The target is the toxin HicA from Candidatus Buchananbacteria, possibly just one domain of it.

Target sequence: MGHYANVKSKKFIRFLKALANKNPDLELSGGGRHPYKLACIHNGESIPIPSGHAEINKHIVKDIKDYLVEWGICSEEYFDNSV

Starting design, a 90-residue minibinder: MSDEQKERVAEAVDALFARFGLSPERRERAQRELRERLARVGPDDPRAVIREALRVANRELGEDRGGLLPPERSRAVAELRAEIRRLLAQ

This is the structural model for those sequences.
Amino acid sequence: MGHYANVKSKKFIRFLKALANKNPDLELSGGGRHPYKLACIHNGESIPIPSGHAEINKHIVKDIKDYLVEWGICSEEYFDNSV
Amino acid sequence: MSDEQKERVAEAVDALFARFGLSPERRERAQRELRERLARVGPDDPRAVIREALRVANRELGEDRGGLLPPERSRAVAELRAEIRRLLAQ
């Protein structure tokens, strides 16, 4: 069972920004007037990151985890220990 | 998807482990686990094959960095993902 309940949007965006800062092939774009988008330079894939609510839907959090693992950014364990 | 394709996937993952100098003991252990995971994947589910293979690869290549892959290893996993997709498309 994933314990991605109550994942706060601001904290999650901060986590993604930290990942992108450490890996130049991961980009987090948007913010302000535009939706956040997480993208991998190697394959051109991207996924929107919801930011219109205080908390992010747990299924979306899991999808983002699966992308980060498949893109080679971090292990599943790292994500689970950080989120 | 055939057992032969799953074997090719396991071999591709092991080649990456060899490239980054994992010990033979770690490689054998990871290969045993990977093959067990792939055996549980259904015959028509290449997405799950990719997911399981990359979960194992990321765990092993991130182990000495707390699970956060440095860019060189991240790029190698991205190359592995592309290779696995080609293997499964045949």
């Amino acid at each position: 069972m994933g314990h991605y309940a109550n994942v706060k949007s601001k904290k999650f965006i901060r986590f993604l920004k930290a990942l992108a800062n450490k890996n130049p092939d991961l980009e987090l774009s948007g913010g302000g007037r535009h939706p956040y988008k997480l993208a991998c330079i190697h394959n051109g894939e991207s996924i929107p990151i919801p930011s219109g609510h205080a908390e992010i839907n747990k299924h979306i959090v899991k999808d983002i985890k699966d992308y980060l693992v498949e893109w080679g950014i971090c292990s599943e364990e790292y994500f689970d220990n950080s989120v | 998807m055939s057992d032969e394709q799953k074997e090719r996937v396991a071999e591709a993952v092991d080649a990456l482990f060899a490239r980054f100098g994992l010990s033979p003991e770690r490689r054998e252990r990871a290969q045993r686990e990977l093959r067990e995971r792939l055996a549980r994947v259904g015959p028509d589910d290449p997405r799950a094959v990719i997911r399981e293979a990359l979960r194992v690869a990321n765990r092993e290549l991130g182990e000495d960095r707390g699970g956060l892959l440095p860019p060189e290893r991240s790029r190698a996993v991205a190359e592995l993902r592309a290779e696995i997709r080609r293997l499964l498309a045949q």

The site on HicA includes the Gly72 to Ser75 loop, its flanking helices, and patches around Asn23, His42 and Glu45. The binder meets it with helix 3, helix 4 and the loop between them. All structures and binding outcomes here come from computation, and none has been measured.

## Candidate 1: G66A

Is the G66A variant worth pursuing for binding?

Prediction: No, it binds worse than the starting design.

Binder loop residue Gly66 only grazes target Tyr78, as does alanine. Elsewhere, binder Arg47 gains packing against target Glu70, while binder Asn58 loses it against target Val69. The loop may need glycine's backbone freedom. The starting design remains the best design so far, and each candidate builds on whichever design holds that place.

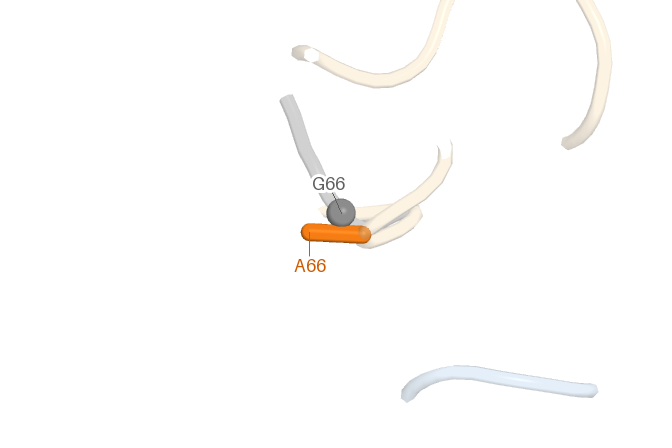
G66A is shown with the old side chain in gray and the new in orange; target residues, blue in close-ups, are too distant to appear here. Each close-up shows one of several predicted models, with close polar atoms joined by dashes; some don't hold up in repeat predictions, and the text doesn't count them.

## Candidate 2: S74L

Would S74L tighten or loosen the grip on the target?

Prediction: Loosen it greatly.

Ser74, in binder helix 4, hydrogen-bonds to target Asn23 and the backbone of target Gly72. With leucine, the binder cannot be placed reliably, plausibly because the hydroxyl is gone and the larger side chain crowds the site.

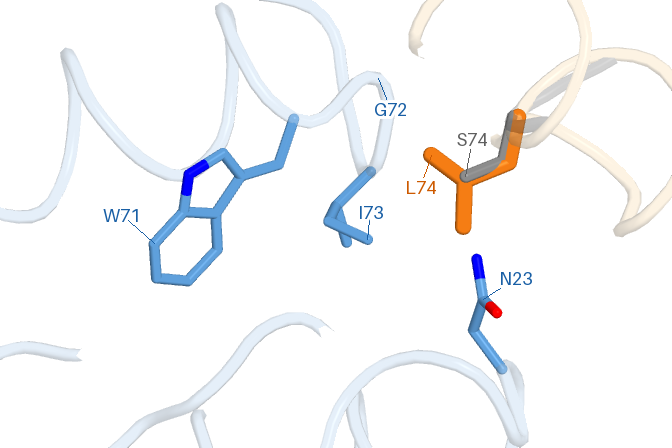
S74L is overlaid on the earlier design's pose, beside target Asn23, Trp71, Gly72 and Ile73.

## Candidate 3: R81D

Would you expect R81D to loosen this binder's hold on the target?

Prediction: Yes, it loosens.

Arg81, in binder helix 4, forms salt bridges with target Glu45 and Glu70. Aspartate makes no lasting contact, and its negative charge is probably unwelcome beside those glutamates.

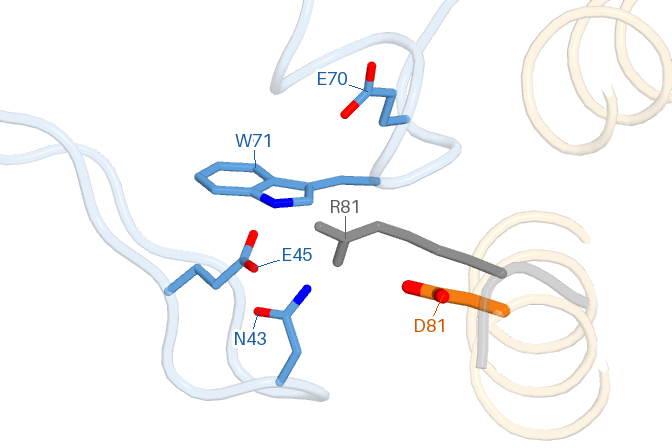
R81D is shown with target Asn43, Glu45, Glu70 and Trp71.

## Candidate 4: L69F

Is L69F a neutral change as far as binding goes?

Prediction: No, it is highly detrimental.

Binder loop residue Leu69 rests against target Gly72 and Cys74, and its backbone hydrogen-bonds to that of target Ile73. Phenylalanine leaves the binding arrangement uncertain. Although also hydrophobic, its rigid ring may not fit where leucine does.

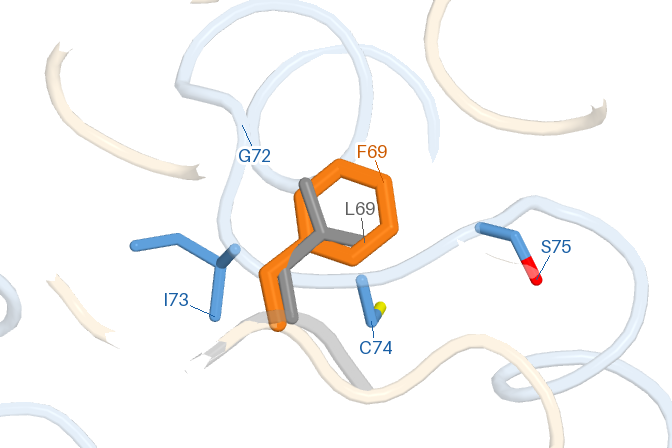
L69F is shown with target Gly72 through Ser75.

## Candidate 5: L69H

Choose the word for the L69H variant's binding: stronger or weaker?

Prediction: Much weaker.

Histidine puts a polar ring where the binder's leucine lay against target Gly72 and Cys74, and no dependable complex emerges. Since phenylalanine also fares badly, shape seems a likelier cause than polarity alone.

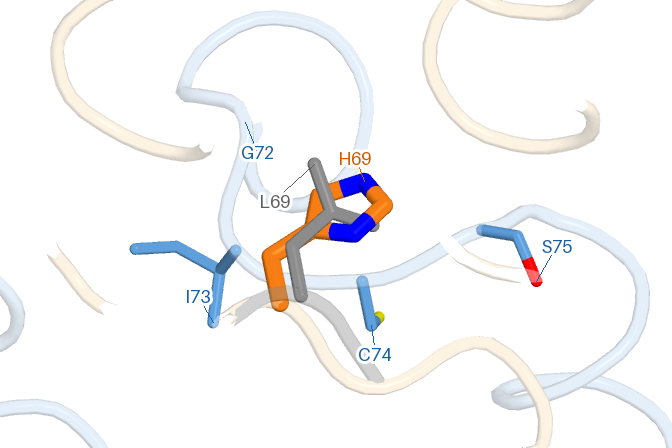
L69H appears beside target Gly72 through Ser75.

## Candidate 6: R81G

Is the R81G variant worth pursuing for binding?

Prediction: Not for binding; it is about unchanged.

Glycine gives up the salt bridges to target Glu45 and Glu70, so these appear dispensable. Binder Asn58 gains a hydrogen bond to the backbone of target Ser75, but it does so with R81D too. The comparison suggests that aspartate's penalty comes from the charge it adds. The best design so far keeps Arg81.

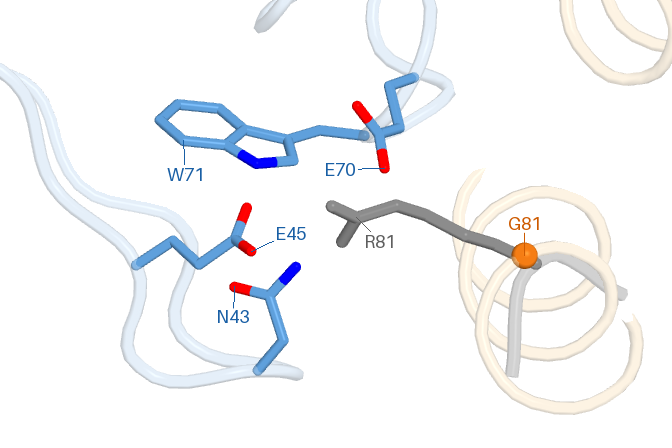
R81G is shown with target Asn43, Glu45, Glu70 and Trp71.

## Candidate 7: G66L

Would G66L tighten or loosen the grip on the target?

Prediction: Loosen it.

Despite its size, leucine in this binder loop position only brushes target Tyr78, just as glycine does. The contacts do not explain the loss, though it fits the idea that a side chain here strains the loop.

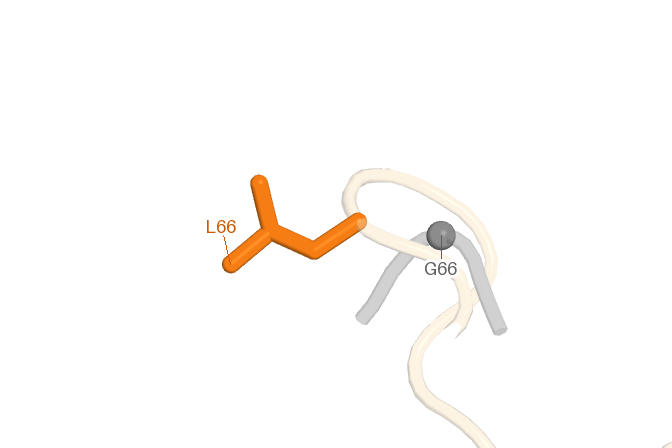
G66L is shown with no target residue near enough to draw.

## Candidate 8: R81Y

Would you expect R81Y to loosen this binder's hold on the target?

Prediction: Yes, it loosens.

Tyrosine lies against target Glu45 and hydrogen-bonds to it, replacing arginine's salt bridges to Glu45 and Glu70. Because glycine is tolerated without any of these contacts, the cost may lie in accommodating the ring.

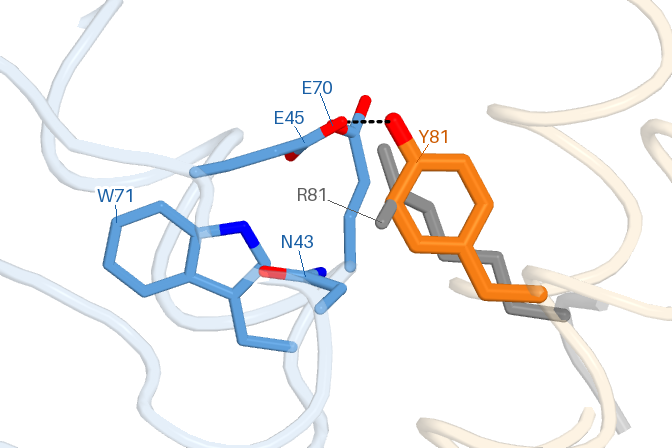
R81Y appears with target Asn43, Glu45, Glu70 and Trp71.

## Candidate 9: G67H

Is G67H a neutral change as far as binding goes?

Prediction: No, it is severely detrimental.

Binder loop residue Gly67 shares a backbone hydrogen bond with target Ser75. The histidine variant has no trustworthy bound position. Glycine can adopt backbone angles that other residues resist, and this pairing may depend on them.

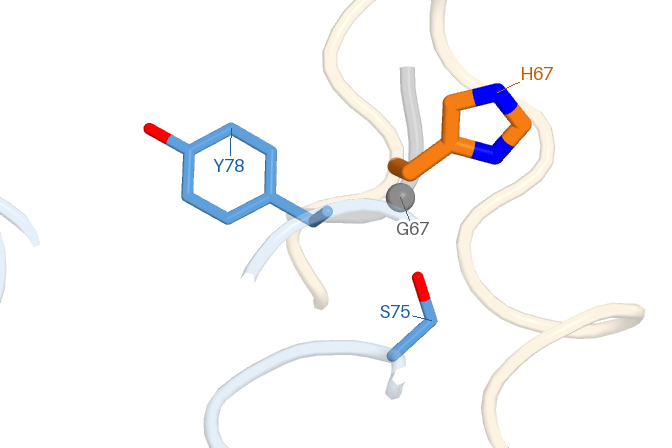
G67H is shown with target Ser75 and Tyr78.

## Candidate 10: L69Y

Which word fits the L69Y variant's binding: stronger or weaker?

Prediction: Far weaker.

The fit of binder Leu69 against target Gly72 and Cys74 again gives way to an uncertain complex. A bulky ring could push the loops apart and disrupt the backbone bond to target Ile73.

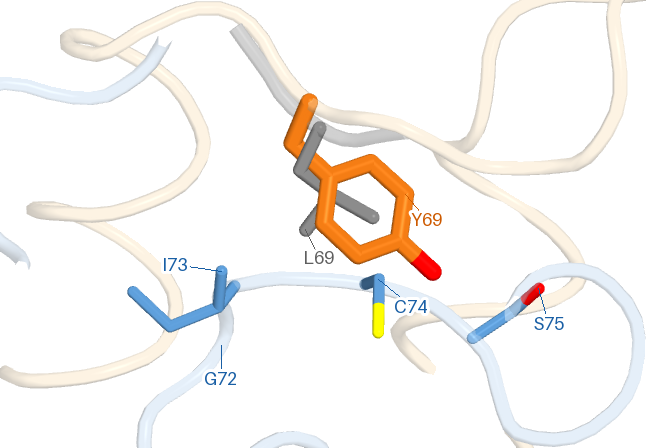
L69Y is shown beside target Gly72 through Ser75.

## Candidate 11: R47E

Is the R47E variant worth pursuing for binding?

Prediction: No, it binds worse.

Arg47, in binder helix 3, forms a salt bridge with target Glu70, whereas glutamate finds no stable partner. Lost attraction, new repulsion or both could be responsible.

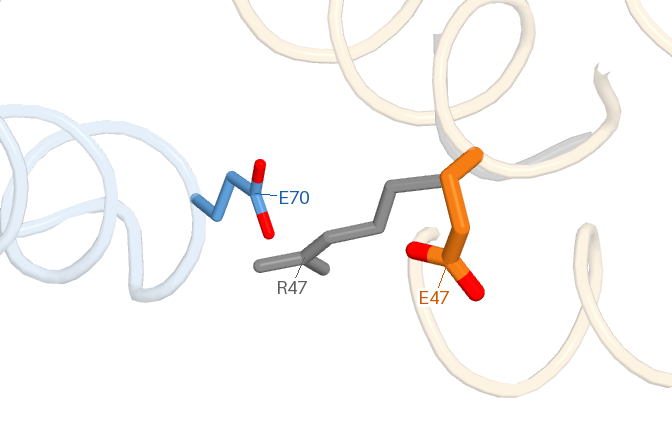
R47E is shown with target Glu70.

## Candidate 12: V77E

Would V77E tighten or loosen the grip on the target?

Prediction: Loosen it sharply.

Val77, in binder helix 4, sits against target Gly72. With glutamate, the binder has no convincing placement. Burying a carboxylate means stripping away its water, probably a steep cost against a glycine that offers no countercharge.

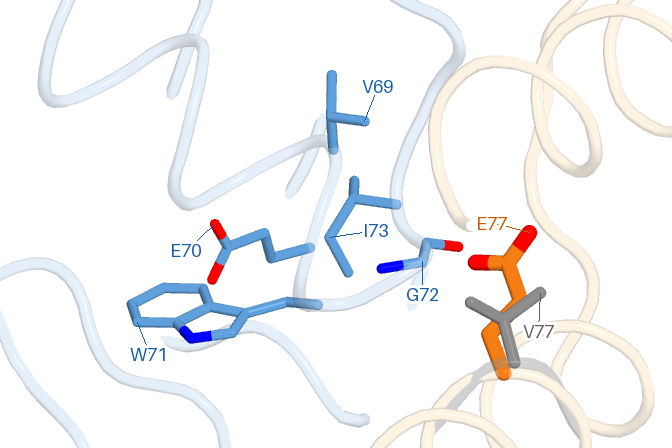
V77E is overlaid on the earlier design's pose, beside target Val69 through Ile73.

## Candidate 13: R75E

Would you expect R75E to loosen this binder's hold on the target?

Prediction: Yes, it loosens.

Arg75, in binder helix 4, forms a salt bridge with target Asp25 and leans on target His42. Glutamate keeps the histidine contact but loses the bridge, and may repel Asp25.

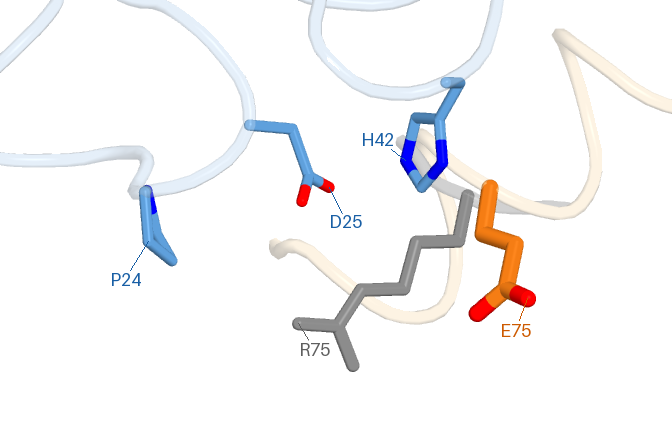
R75E is shown with target Pro24, Asp25 and His42.

## Candidate 14: L69A

Is L69A a neutral change as far as binding goes?

Prediction: No, it is strongly detrimental.

Shrinking binder Leu69 leaves the complex as doubtful as the rings do. Alanine is probably too short to cover target Gly72 and Cys74, so this position seems to need both leucine's size and its shape.

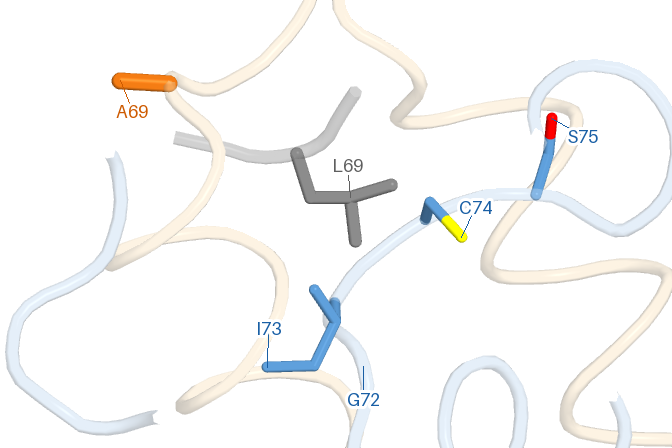
L69A is overlaid on the earlier design's pose, beside target Gly72 through Ser75.

## Candidate 15: S74Y

Choose the word for the S74Y variant's binding: stronger or weaker?

Prediction: Much weaker.

No reliable bound structure results. Tyrosine has a hydroxyl, but carries it at the end of a large ring, probably too far out to reproduce binder Ser74's hydrogen bonds to target Asn23 and Gly72.

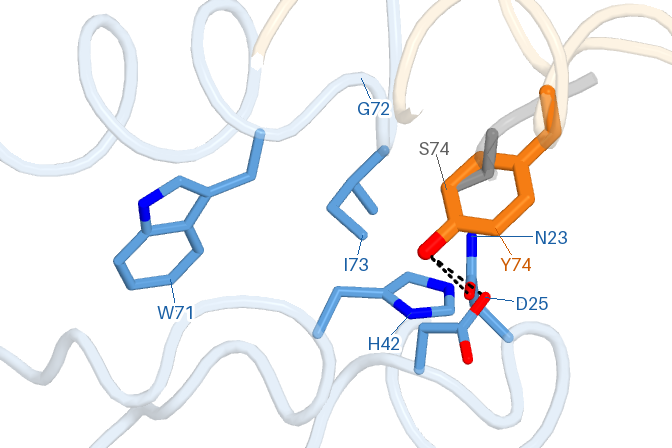
S74Y is shown with target residues including Asn23, Asp25, His42 and Gly72.

## Candidate 16: S74T

Is the S74T variant worth pursuing for binding?

Prediction: Yes, it binds better.

Threonine keeps serine's hydrogen bonds to target Asn23 and the Gly72 backbone, and adds packing against Gly72. Its extra methyl group seems to fill space while leaving the hydroxyl in place, which neither leucine nor tyrosine can do. Nearby, the backbone of binder Leu69 gains a hydrogen bond to target Asn23, and binder Asn58 trades some packing for a bond to the backbone of target Ser75. This becomes the best design so far.

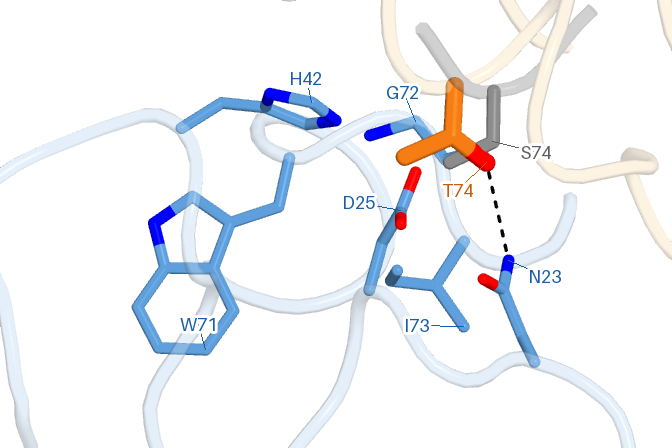
S74T appears with target residues including Asn23, Asp25, His42 and Gly72.

## Candidate 17: P70S

Would P70S, added to S74T, tighten or loosen the grip on the target?

Prediction: Tighten it.

Binder loop residue Pro70 scarcely reaches target Asn23, and serine makes no persistent target contact. The hydrogen bonds just gained by binder Asn58 and Leu69 disappear, while Asn58 settles back against target Cys74 and Ser75. These shifts do not clearly explain the gain; removing proline's constraint may let the loop relax. The mutation is kept.

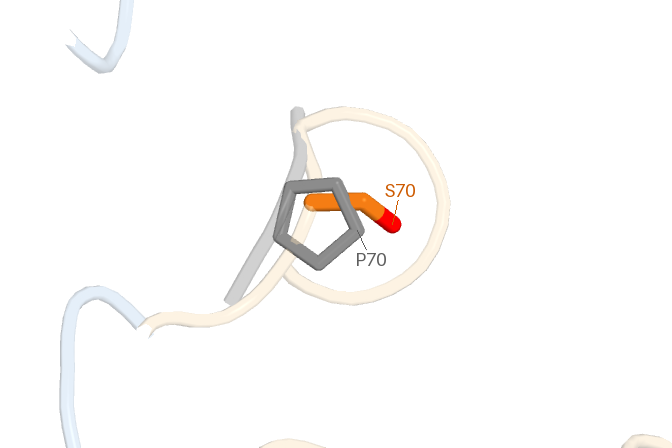
P70S is shown with no target residue close enough to draw.

## What this target wants

The best design overall is S74T/P70S, predicted to bind far better than the start, with a confidently modelled interface.

Final sequence: MSDEQKERVAEAVDALFARFGLSPERRERAQRELRERLARVGPDDPRAVIREALRVANRELGEDRGGLLSPERTRAVAELRAEIRRLLAQ

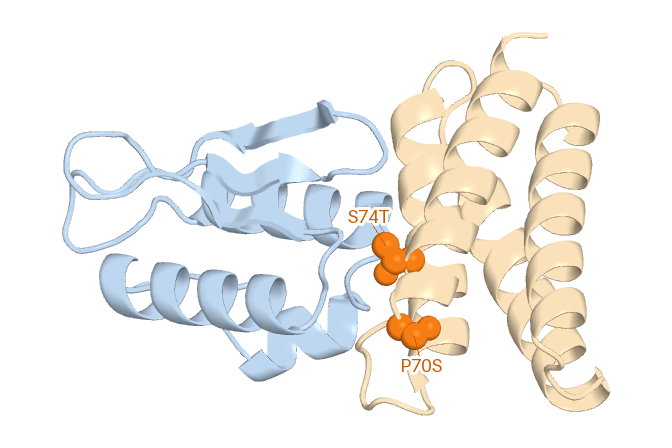
The final complex has the target in pale blue and the binder in pale orange, with the S74T/P70S side chains as orange spheres.

The predictions favor a close fit to the target's Gly72 to Ser75 loop. On the binder, that means Gly67 and Leu69 for backbone pairing and packing, nonpolar Val77 against target Gly72, and a small hydroxyl side chain at 74, preferably threonine, linking target Asn23 and Gly72. The largest predicted losses come from rings or alanine at binder position 69, bulky residues at 74, histidine at 67 and glutamate at 77.

Binder loop positions with little target contact also count: the predictions favor glycine at 66 and serine over proline at 70, perhaps through loop shape.

Around this core, they favor keeping acidic side chains out of binder positions 47, 75 and 81, which lie near target carboxylates. Arginine suits each, but individual salt bridges need not be essential. Glycine at 81 is predicted to bind about as well, and the final model lacks the bridge from binder Arg75 to target Asp25.